# Side-chain swaps in a minibinder for an XRE-family regulator

The binder covered a patch of helices and a connecting loop on an XRE-family transcriptional regulator from Hyphomicrobiales, possibly one domain of the full protein. This surface was rich in basic side chains, with exposed leucines among them and a glutamate just past the loop. All structures and binding outcomes here were computed, not measured.

Target sequence: MGVMDRRRSPIPYEAGKALQELGSNLKTARLRRNMTLEEVAGRIGVHRTTLAQAERGDPAVMAGTYVAALWVYGLTKELADLAAPERDAEGQALESASSRHRARSSLGGMSNDF

Starting binder, 74 residues: DELEDELDDLQDFIIKLANKKAKKALKKGDLKEVAKYQKALRSVRQLLITKNPKKFSAKDAIKFFDKQAKLIKQ

Modelled complex:
Amino acid sequence: MGVMDRRRSPIPYEAGKALQELGSNLKTARLRRNMTLEEVAGRIGVHRTTLAQAERGDPAVMAGTYVAALWVYGLTKELADLAAPERDAEGQALESASSRHRARSSLGGMSNDF
Amino acid sequence: DELEDELDDLQDFIIKLANKKAKKALKKGDLKEVAKYQKALRSVRQLLITKNPKKFSAKDAIKFFDKQAKLIKQ
């Protein structure tokens, strides 16, 4: 299934959708804390409009802005755990299969040939 | 975009005003007044999170913010 929307997006549709969700979550986190855009942007060293763009999921906003906003809300541990090796079940399975395949090659010559 | 900037400004104004008033009320121990300002903040948050500005006219959103500002100033 190809992309039916011909909008000129700098990133894939699914990634853009995820970034929009992150931006919305950042907005929610800020509003729950009764913080202004000016206040949070000032704490992370960006213009207020840059933070507003991040809250809309704008892919042109640097990743560092998103990370710094998470830092203001005390949510950096969640980010650091993304793609953690111990949380990547597929990567762990691939690594185990590679090790098992190598071990099988060592032993398989003895058991399979005979 | 000018309209989104205006809404961002109004949002910051309302949050700043309500925070200031709630802080003063809390220092006096007037919990009823604190609850009033927290309710205004929740109403603004609900509008901004659950309702897309594109679904509402910009004038309707501005009217809502003006109403909240008047309630906070009372």
């Amino acid at each position: 299934m190809g992309v039916m929307d011909r909008r000129r997006s700098p990133i894939p549709y699914e990634a853009g959708k995820a970034l929009q969700e992150l931006g919305s979550n950042l907005k929610t986190a800020r509003l729950r804390r009764n913080m202004t855009l000016e206040e949070v942007a000032g704490r992370i060293g960006v213009h207020r409009t840059t933070l507003a763009q991040a809250e809309r999921g704008d892919p042109a906003v640097m990743a560092g802005t998103y990370v710094a906003a998470l830092w203001v809300y005390g949510l950096t541990k969640e980010l650091a755990d993304l793609a953690a090796p111990e949380r990547d079940a597929e990567g762990q399975a691939l690594e185990s299969a590679s090790s098992r395949h190598r071990a099988r090659s060592s032993l398989g010559g003895m058991s399979n040939d005979f | 975009d000018e309209l989104e900037d205006e809404l961002d400004d109004l949002q910051d104004f309302i949050i700043k005003l309500a925070n200031k008033k709630a802080k003063k009320a809390l220092k006096k121990g007037d919990l009823k007044e604190v609850a009033k300002y927290q309710k205004a903040l929740r109403s603004v948050r609900q509008l901004l999170i659950t309702k897309n500005p594109k679904k509402f006219s910009a004038k309707d959103a501005i009217k809502f913010f003006d109403k909240q500002a008047k309630l906070i100033k009372q």

From the binder's first helix, E4, D9 and K16 formed salt bridges with target R56, R48 and E38, respectively. Binder D8, D12, I15 and N19 lay along the target's N34–E38 stretch. From the second helix, L41, R45, L48 and I49 met target T28, L31, R32 and N34. A script chose the swaps, all in the binder, and made each variant from the running best, initially this design.

## D9N+N19G+R45L+L48F

Variant D9N+N19G+R45L+L48F was predicted to lower affinity sharply, and it could not be placed reliably on the target. D9N removed the charge that had paired with target R48, and N19G removed a side chain where the binder had hydrogen-bonded to the target's N34 backbone. The other swaps reshaped the surface against target L31. Any of these could have contributed.

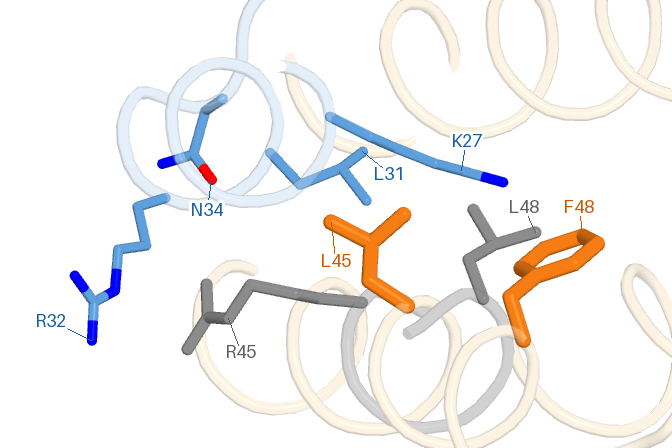
R45L and L48F overlaid on the earlier pose near target K27, L31, R32 and N34, with old side chains gray, new ones orange and target residues blue. In every panel, a dashed line is a polar contact in that particular model; some don't hold up in repeat predictions, and the text doesn't count them.

## D12E+K16H+I49V

Introducing D12E+K16H+I49V was expected to weaken binding greatly, and no dependable pose emerged. Binder D12 had hydrogen-bonded to the backbone of target L37 and E38, an arrangement sensitive to side-chain length. Histidine was a poor substitute for lysine's charge opposite target E38, and valine offered less to target T28. The swaps looked mild, but each altered an existing contact.

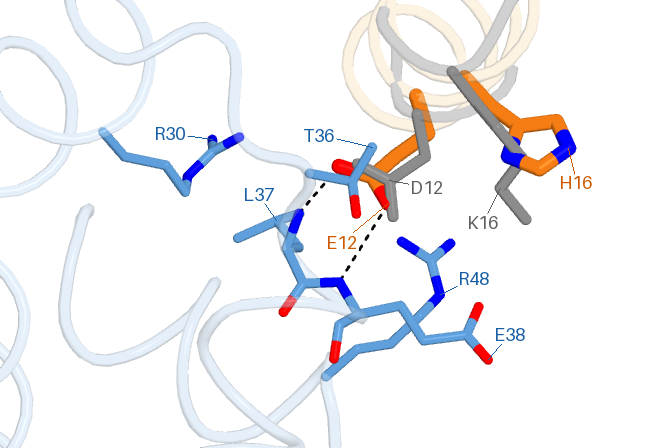
D12E and K16H beside target R30, T36, L37, E38 and R48.

## D8W+R45E

With D8W+R45E introduced, predicted affinity fell steeply and the binder's position became uncertain. Tryptophan put a bulky ring where a small acid had rested against target L37. Binder R45 had lain across target L31 and R32, and the shorter glutamate may have covered them poorly despite its complementary charge.

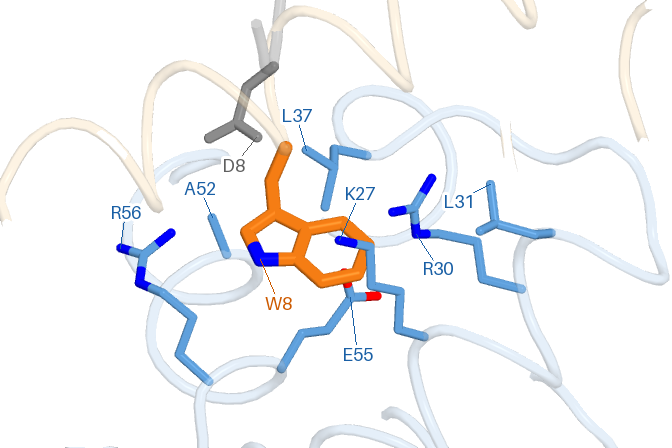
D8W overlaid on the earlier pose among target K27, R30, L31, L37, A52, E55 and R56.

## Q11W+I15F

Of the running best and the Q11W+I15F variant, the running best was by far the better predicted binder. Binder Q11 had only grazed target R30 and L31, while I15 had fitted against the N34–T36 loop. Two aromatic rings a helical turn apart may have crowded this area, though there was no trustworthy pose to check.

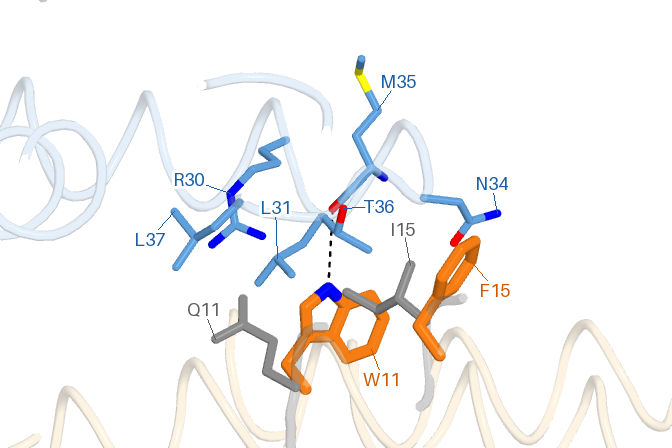
Q11W and I15F near target R30, L31 and N34–L37.

## D12R+K16F

The D12R+K16F variant was dropped, with much weaker predicted binding and no settled pose. Arginine removed the like-charge pairing of binder D12 with target E38, but it could not accept hydrogen bonds from backbone amides as aspartate could. Phenylalanine also gave up the salt bridge from binder K16 to that glutamate.

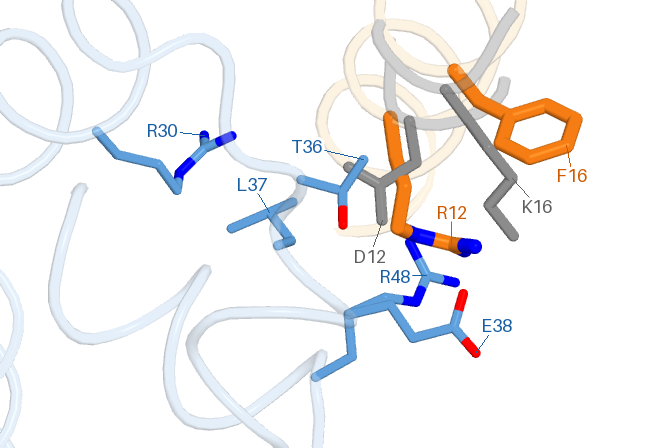
D12R and K16F overlaid on the earlier pose near target R30, T36–E38 and R48.

## D12N+L41I+R45V

Variant D12N+L41I+R45V was computed to be strongly affinity-lowering, again without a reliable placement. Asparagine kept the size of binder D12 but not its charge, which plausibly suited the backbone amides at the start of a target helix. The other swaps put β-branched residues, less comfortable in helices, opposite target N34, L31 and R32. Their effects could not be separated.

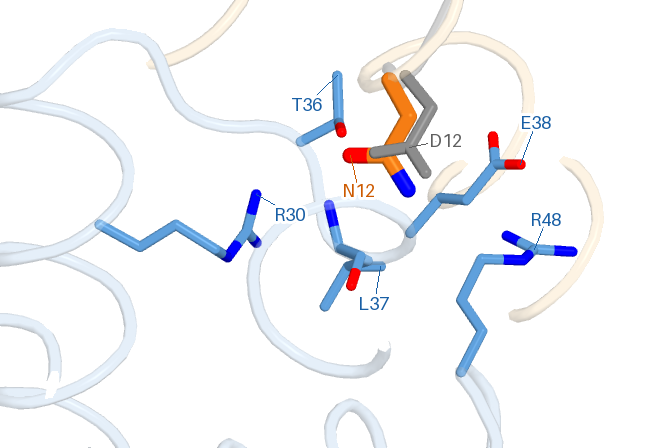
D12N overlaid on the earlier pose near target R30, T36–E38 and R48.

## E4D+L48V+N52M+K54G

Making E4D+L48V+N52M+K54G was predicted to improve binding, and this variant became the running best. Binder V48 touched target K27 as well as L31, so the smaller side chain may have let the helix settle more snugly. At position 4, a backbone hydrogen bond replaced the salt bridge to target R56. Binder positions 52 and 54 had no lasting contact before or after, and the gain belonged to the set.

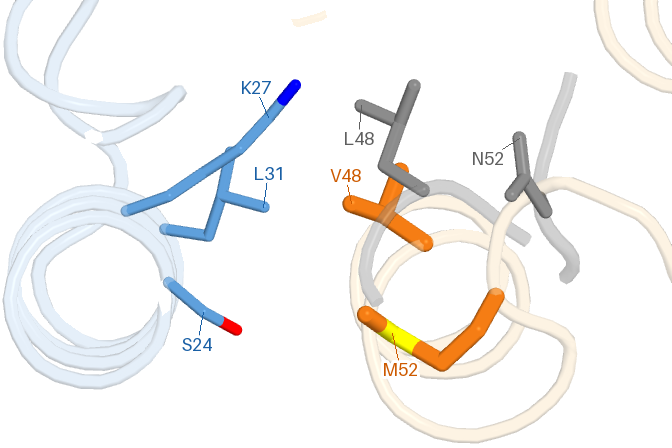
L48V and N52M near target S24, K27 and L31.

## Q11E+L71H

With Q11E+L71H in place, modelled affinity fell. Binder Q11 had just brushed target K27, whereas E11 formed salt bridges with K27 and R30 and leaned on L31. Binder I49 also reached target L31, and position 71, in the third helix, stayed off the interface. These apparently favorable contacts did not explain the loss.

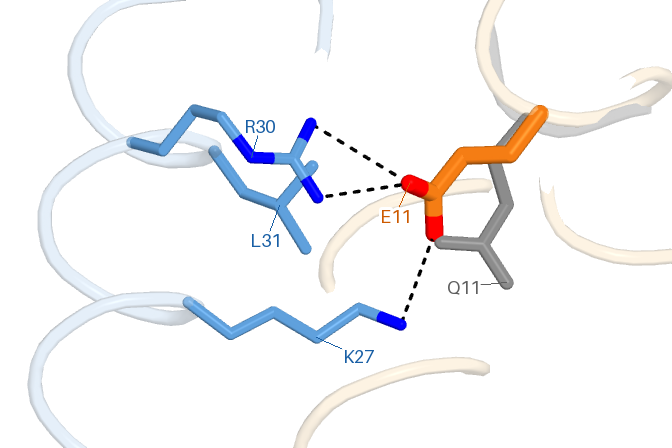
Q11E facing target K27, R30 and L31.

## D12E+V48Y+M52N+I62V

Between the running best and D12E+V48Y+M52N+I62V, the predictions favored the running best. Binder E12 retained aspartate's contacts, including a salt bridge to target R30, but brought its charge close to target E38. Y48 kept target K27 and L31 and added a hydrogen bond to S24, while binder positions 52 and 62 made no steady contact. Repulsion or extra bulk could have cost something, although the starting D12 had also sat near E38.

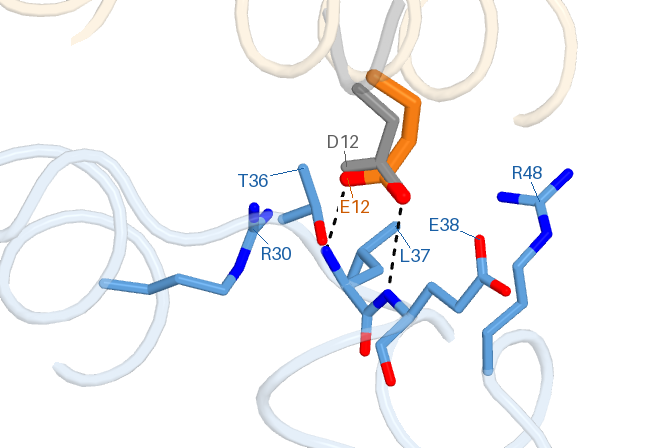
D12E beside target R30, T36–E38 and R48.

## D12T+Q38M+L41Y+R45P

The D12T+Q38M+L41Y+R45P variant was set aside, as predicted binding was far poorer and its pose unresolved. Threonine removed the binder carboxylate that had engaged target R30 and the L37–E38 backbone. Binder positions 38 and 41 changed beside target N34, and proline at 45 probably distorted the second helix where it crossed target L31 and R32.

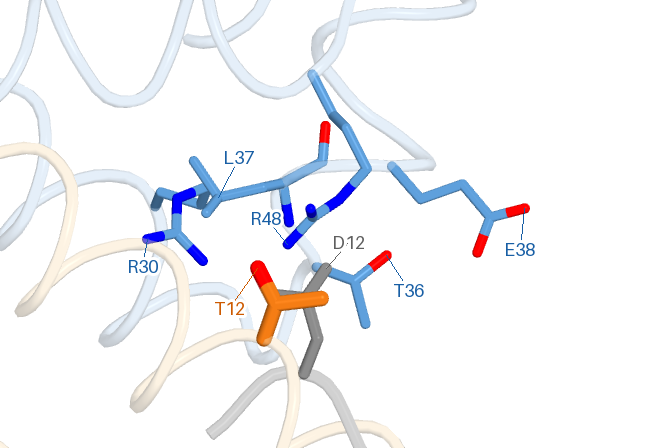
D12T overlaid on the earlier pose near target R30, T36–E38 and R48.

## F13A+I49Q+K51V

Variant F13A+I49Q+K51V came out as heavily affinity-lowering in the predictions, with no credible docking. Only binder I49 had held a steady contact, with target T28, and glutamine made that spot polar. Losing the large F13 side chain might also have loosened the binder's own fold.

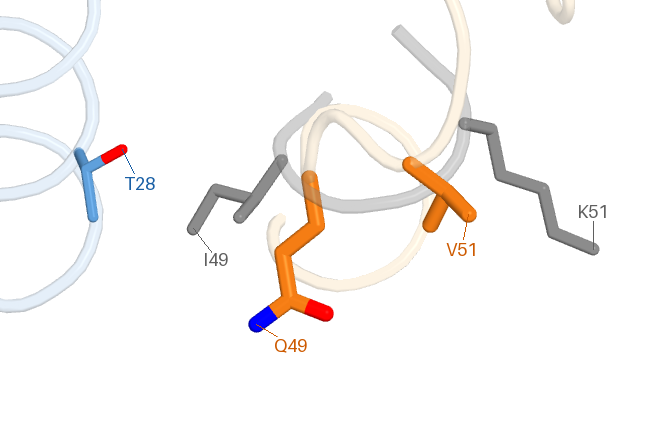
I49Q and K51V overlaid on the earlier pose near target T28.

## Q11E+I49Q+A69L

Adding Q11E+I49Q+A69L was expected to weaken binding. Binder E11 again bridged to target K27 and R30, but Q49 scarcely reached T28, and position 69 stayed clear of the target. The thinner contact at T28 was a plausible cost. Since this variant kept a pose, I49Q alone seemed unlikely to explain the previous collapse.

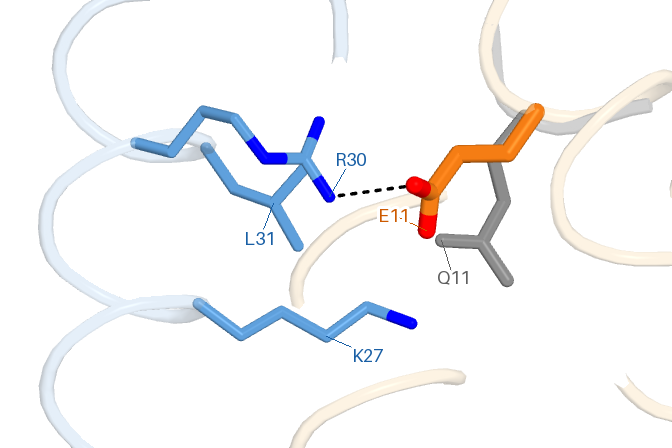
Q11E near target K27, R30 and L31.

## L7M+L71H

With L7M+L71H introduced, predicted affinity held steady, and the running best was retained. Neither position engaged the target before or after. L71H thus looked tolerable here, which made it harder to blame for the loss with Q11E+L71H.

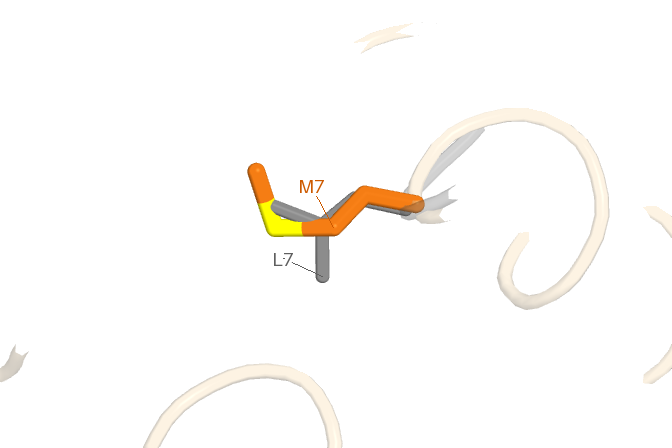
L7M, with no target residue close enough to draw.

## L47I+D66K

Of the running best and the L47I+D66K variant, the better predicted binder was the variant, and both swaps were carried forward. Neither residue, old or new, made steady contact with the target, so the effect was presumably indirect, perhaps through helix packing or charge balance. In this new running best, binder Q11 hydrogen-bonded to target K27, R45 hydrogen-bonded to N34, and D12 bridged to both R30 and R48.

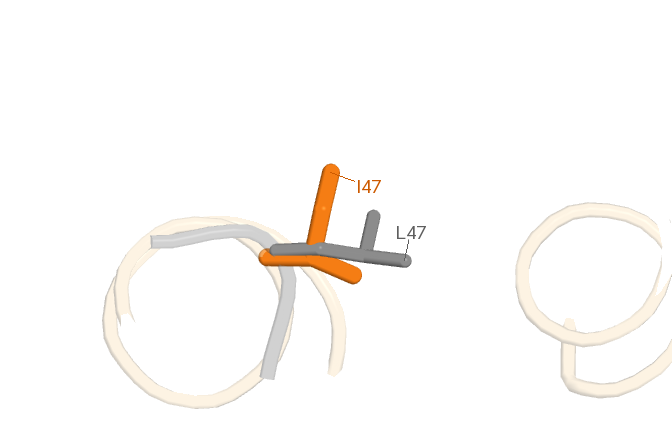
L47I, with no target residue within drawing range.

## D1R+D12V+R45F

The D1R+D12V+R45F variant was discarded, with a large predicted loss and no convincing pose. Valine could supply neither the salt bridges nor the side-chain hydrogen bonds of binder D12. Phenylalanine might have covered target L31, but lacked the polar tip of R45 for bonding to target N34. Binder D1 had no regular contact to lose.

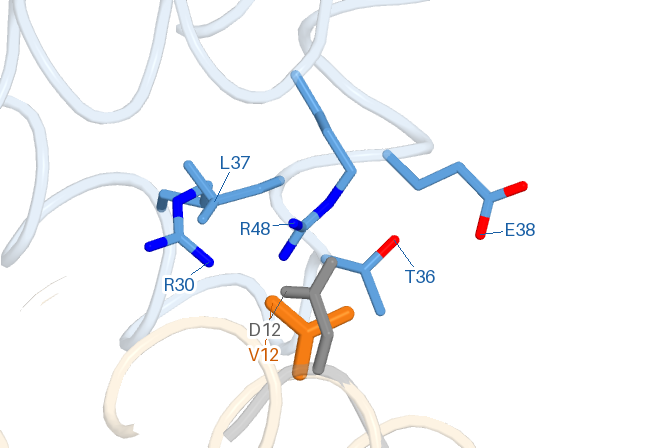
D12V overlaid on the earlier pose near target R30, T36–E38 and R48.

## D1M+D9A+N19T+I49T

Variant D1M+D9A+N19T+I49T was predicted to reduce affinity severely. Target R48 lost its salt bridges to both binder D9 and D12, and D12 now sat near the like charge of target E38. Binder T19 only skimmed target N34, without the former backbone hydrogen bond. T49 still met target T28, binder V44 gained contact with L31, and position 1 remained uninvolved. The lost polar links were the likeliest cause.

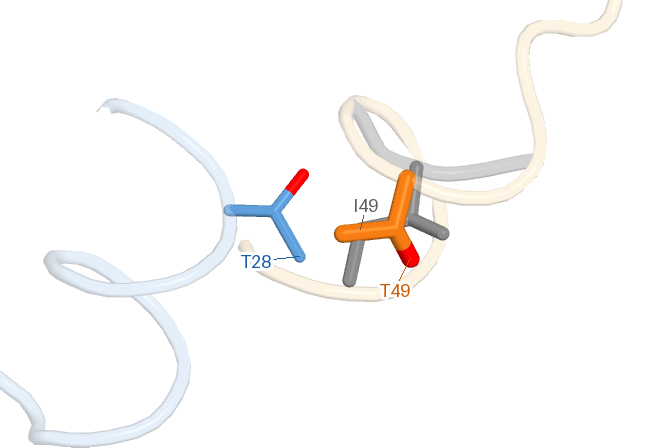
I49T beside target T28.

## Q11Y+D30K+V34K+Q38L

Introducing Q11Y+D30K+V34K+Q38L was computed to weaken binding greatly. Binder Y11 rested on target L31 instead of hydrogen-bonding to K27, and L38 lost glutamine's faint touch on target N34. The new lysines made no steady contact, but added positive charge may have been unwelcome near so basic a surface.

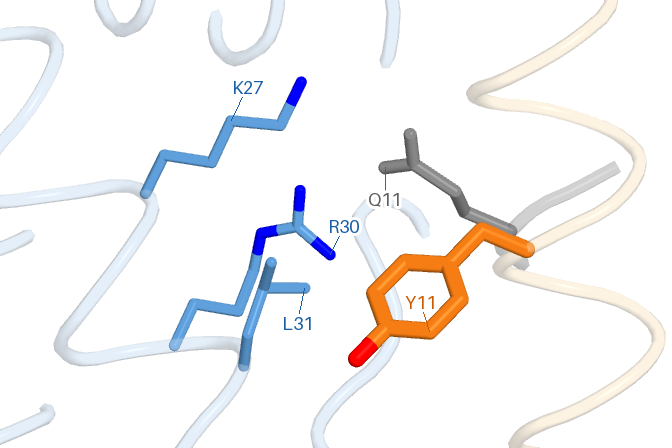
Q11Y near target K27, R30 and L31.

## Q11E+L17E+A58K

With Q11E+L17E+A58K introduced, predicted affinity rose, and the variant became the running best. Binder E11 turned a hydrogen bond with target K27 into a salt bridge. Binder D4 settled against target R56 while D5 lost its bridge there, and positions 17 and 58 stayed off the interface. Because Q11E had also appeared in two losing variants, its value probably depended on the accompanying swaps or the changed background.

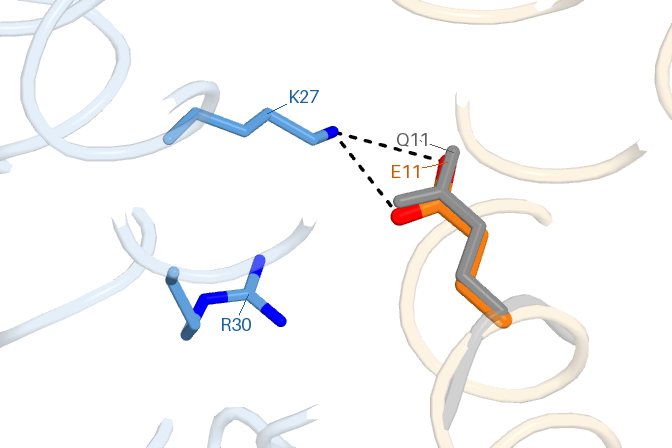
Q11E with target K27 and R30.

## The final design

The overall best carried E4D+Q11E+L17E+L47I+L48V+N52M+K54G+A58K+D66K. It was predicted to bind far better than the start, with a confidently modelled interface.

Final sequence: DELDDELDDLEDFIIKEANKKAKKALKKGDLKEVAKYQKALRSVRQIVITKMPGKFSKKDAIKFFKKQAKLIKQ

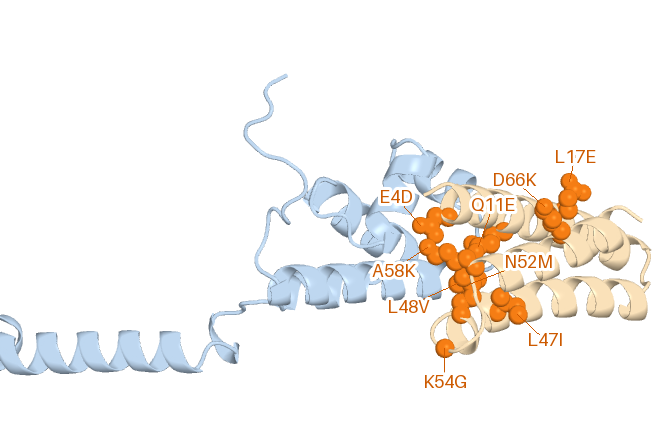
The whole final complex, with the target pale blue, the binder pale orange and side chains that differ from the start as orange spheres.

## What this target wanted

The predictions favored an acidic face on the binder's first helix. In the final model, D4 and D8 paired with target R56, D8 and E11 with K27, and D9 and D12 with R48. Aspartate at 12 also hydrogen-bonded to the target's L37–E38 backbone, despite the nearby charge of E38. Along the target's loop, the favored binder residues were I15 for nonpolar contact, N19 for a backbone hydrogen bond and L41 against N34.

On the second helix, the predictions favored long, polar-tipped R45 across target L31, R32 and N34, compact V48 against K27 and L31, and hydrophobic I49 against T28.

The changes to avoid were replacing binder D12 or R45, shortening I49 or making it polar, stripping the polar groups of D9 and N19, and putting aromatic rings at interface positions such as 8, 11, 15 and 48. Every variant containing one of these fared worse, though always alongside other swaps. Extra salt bridges did not guarantee a predicted gain, and swaps away from the interface could bring one.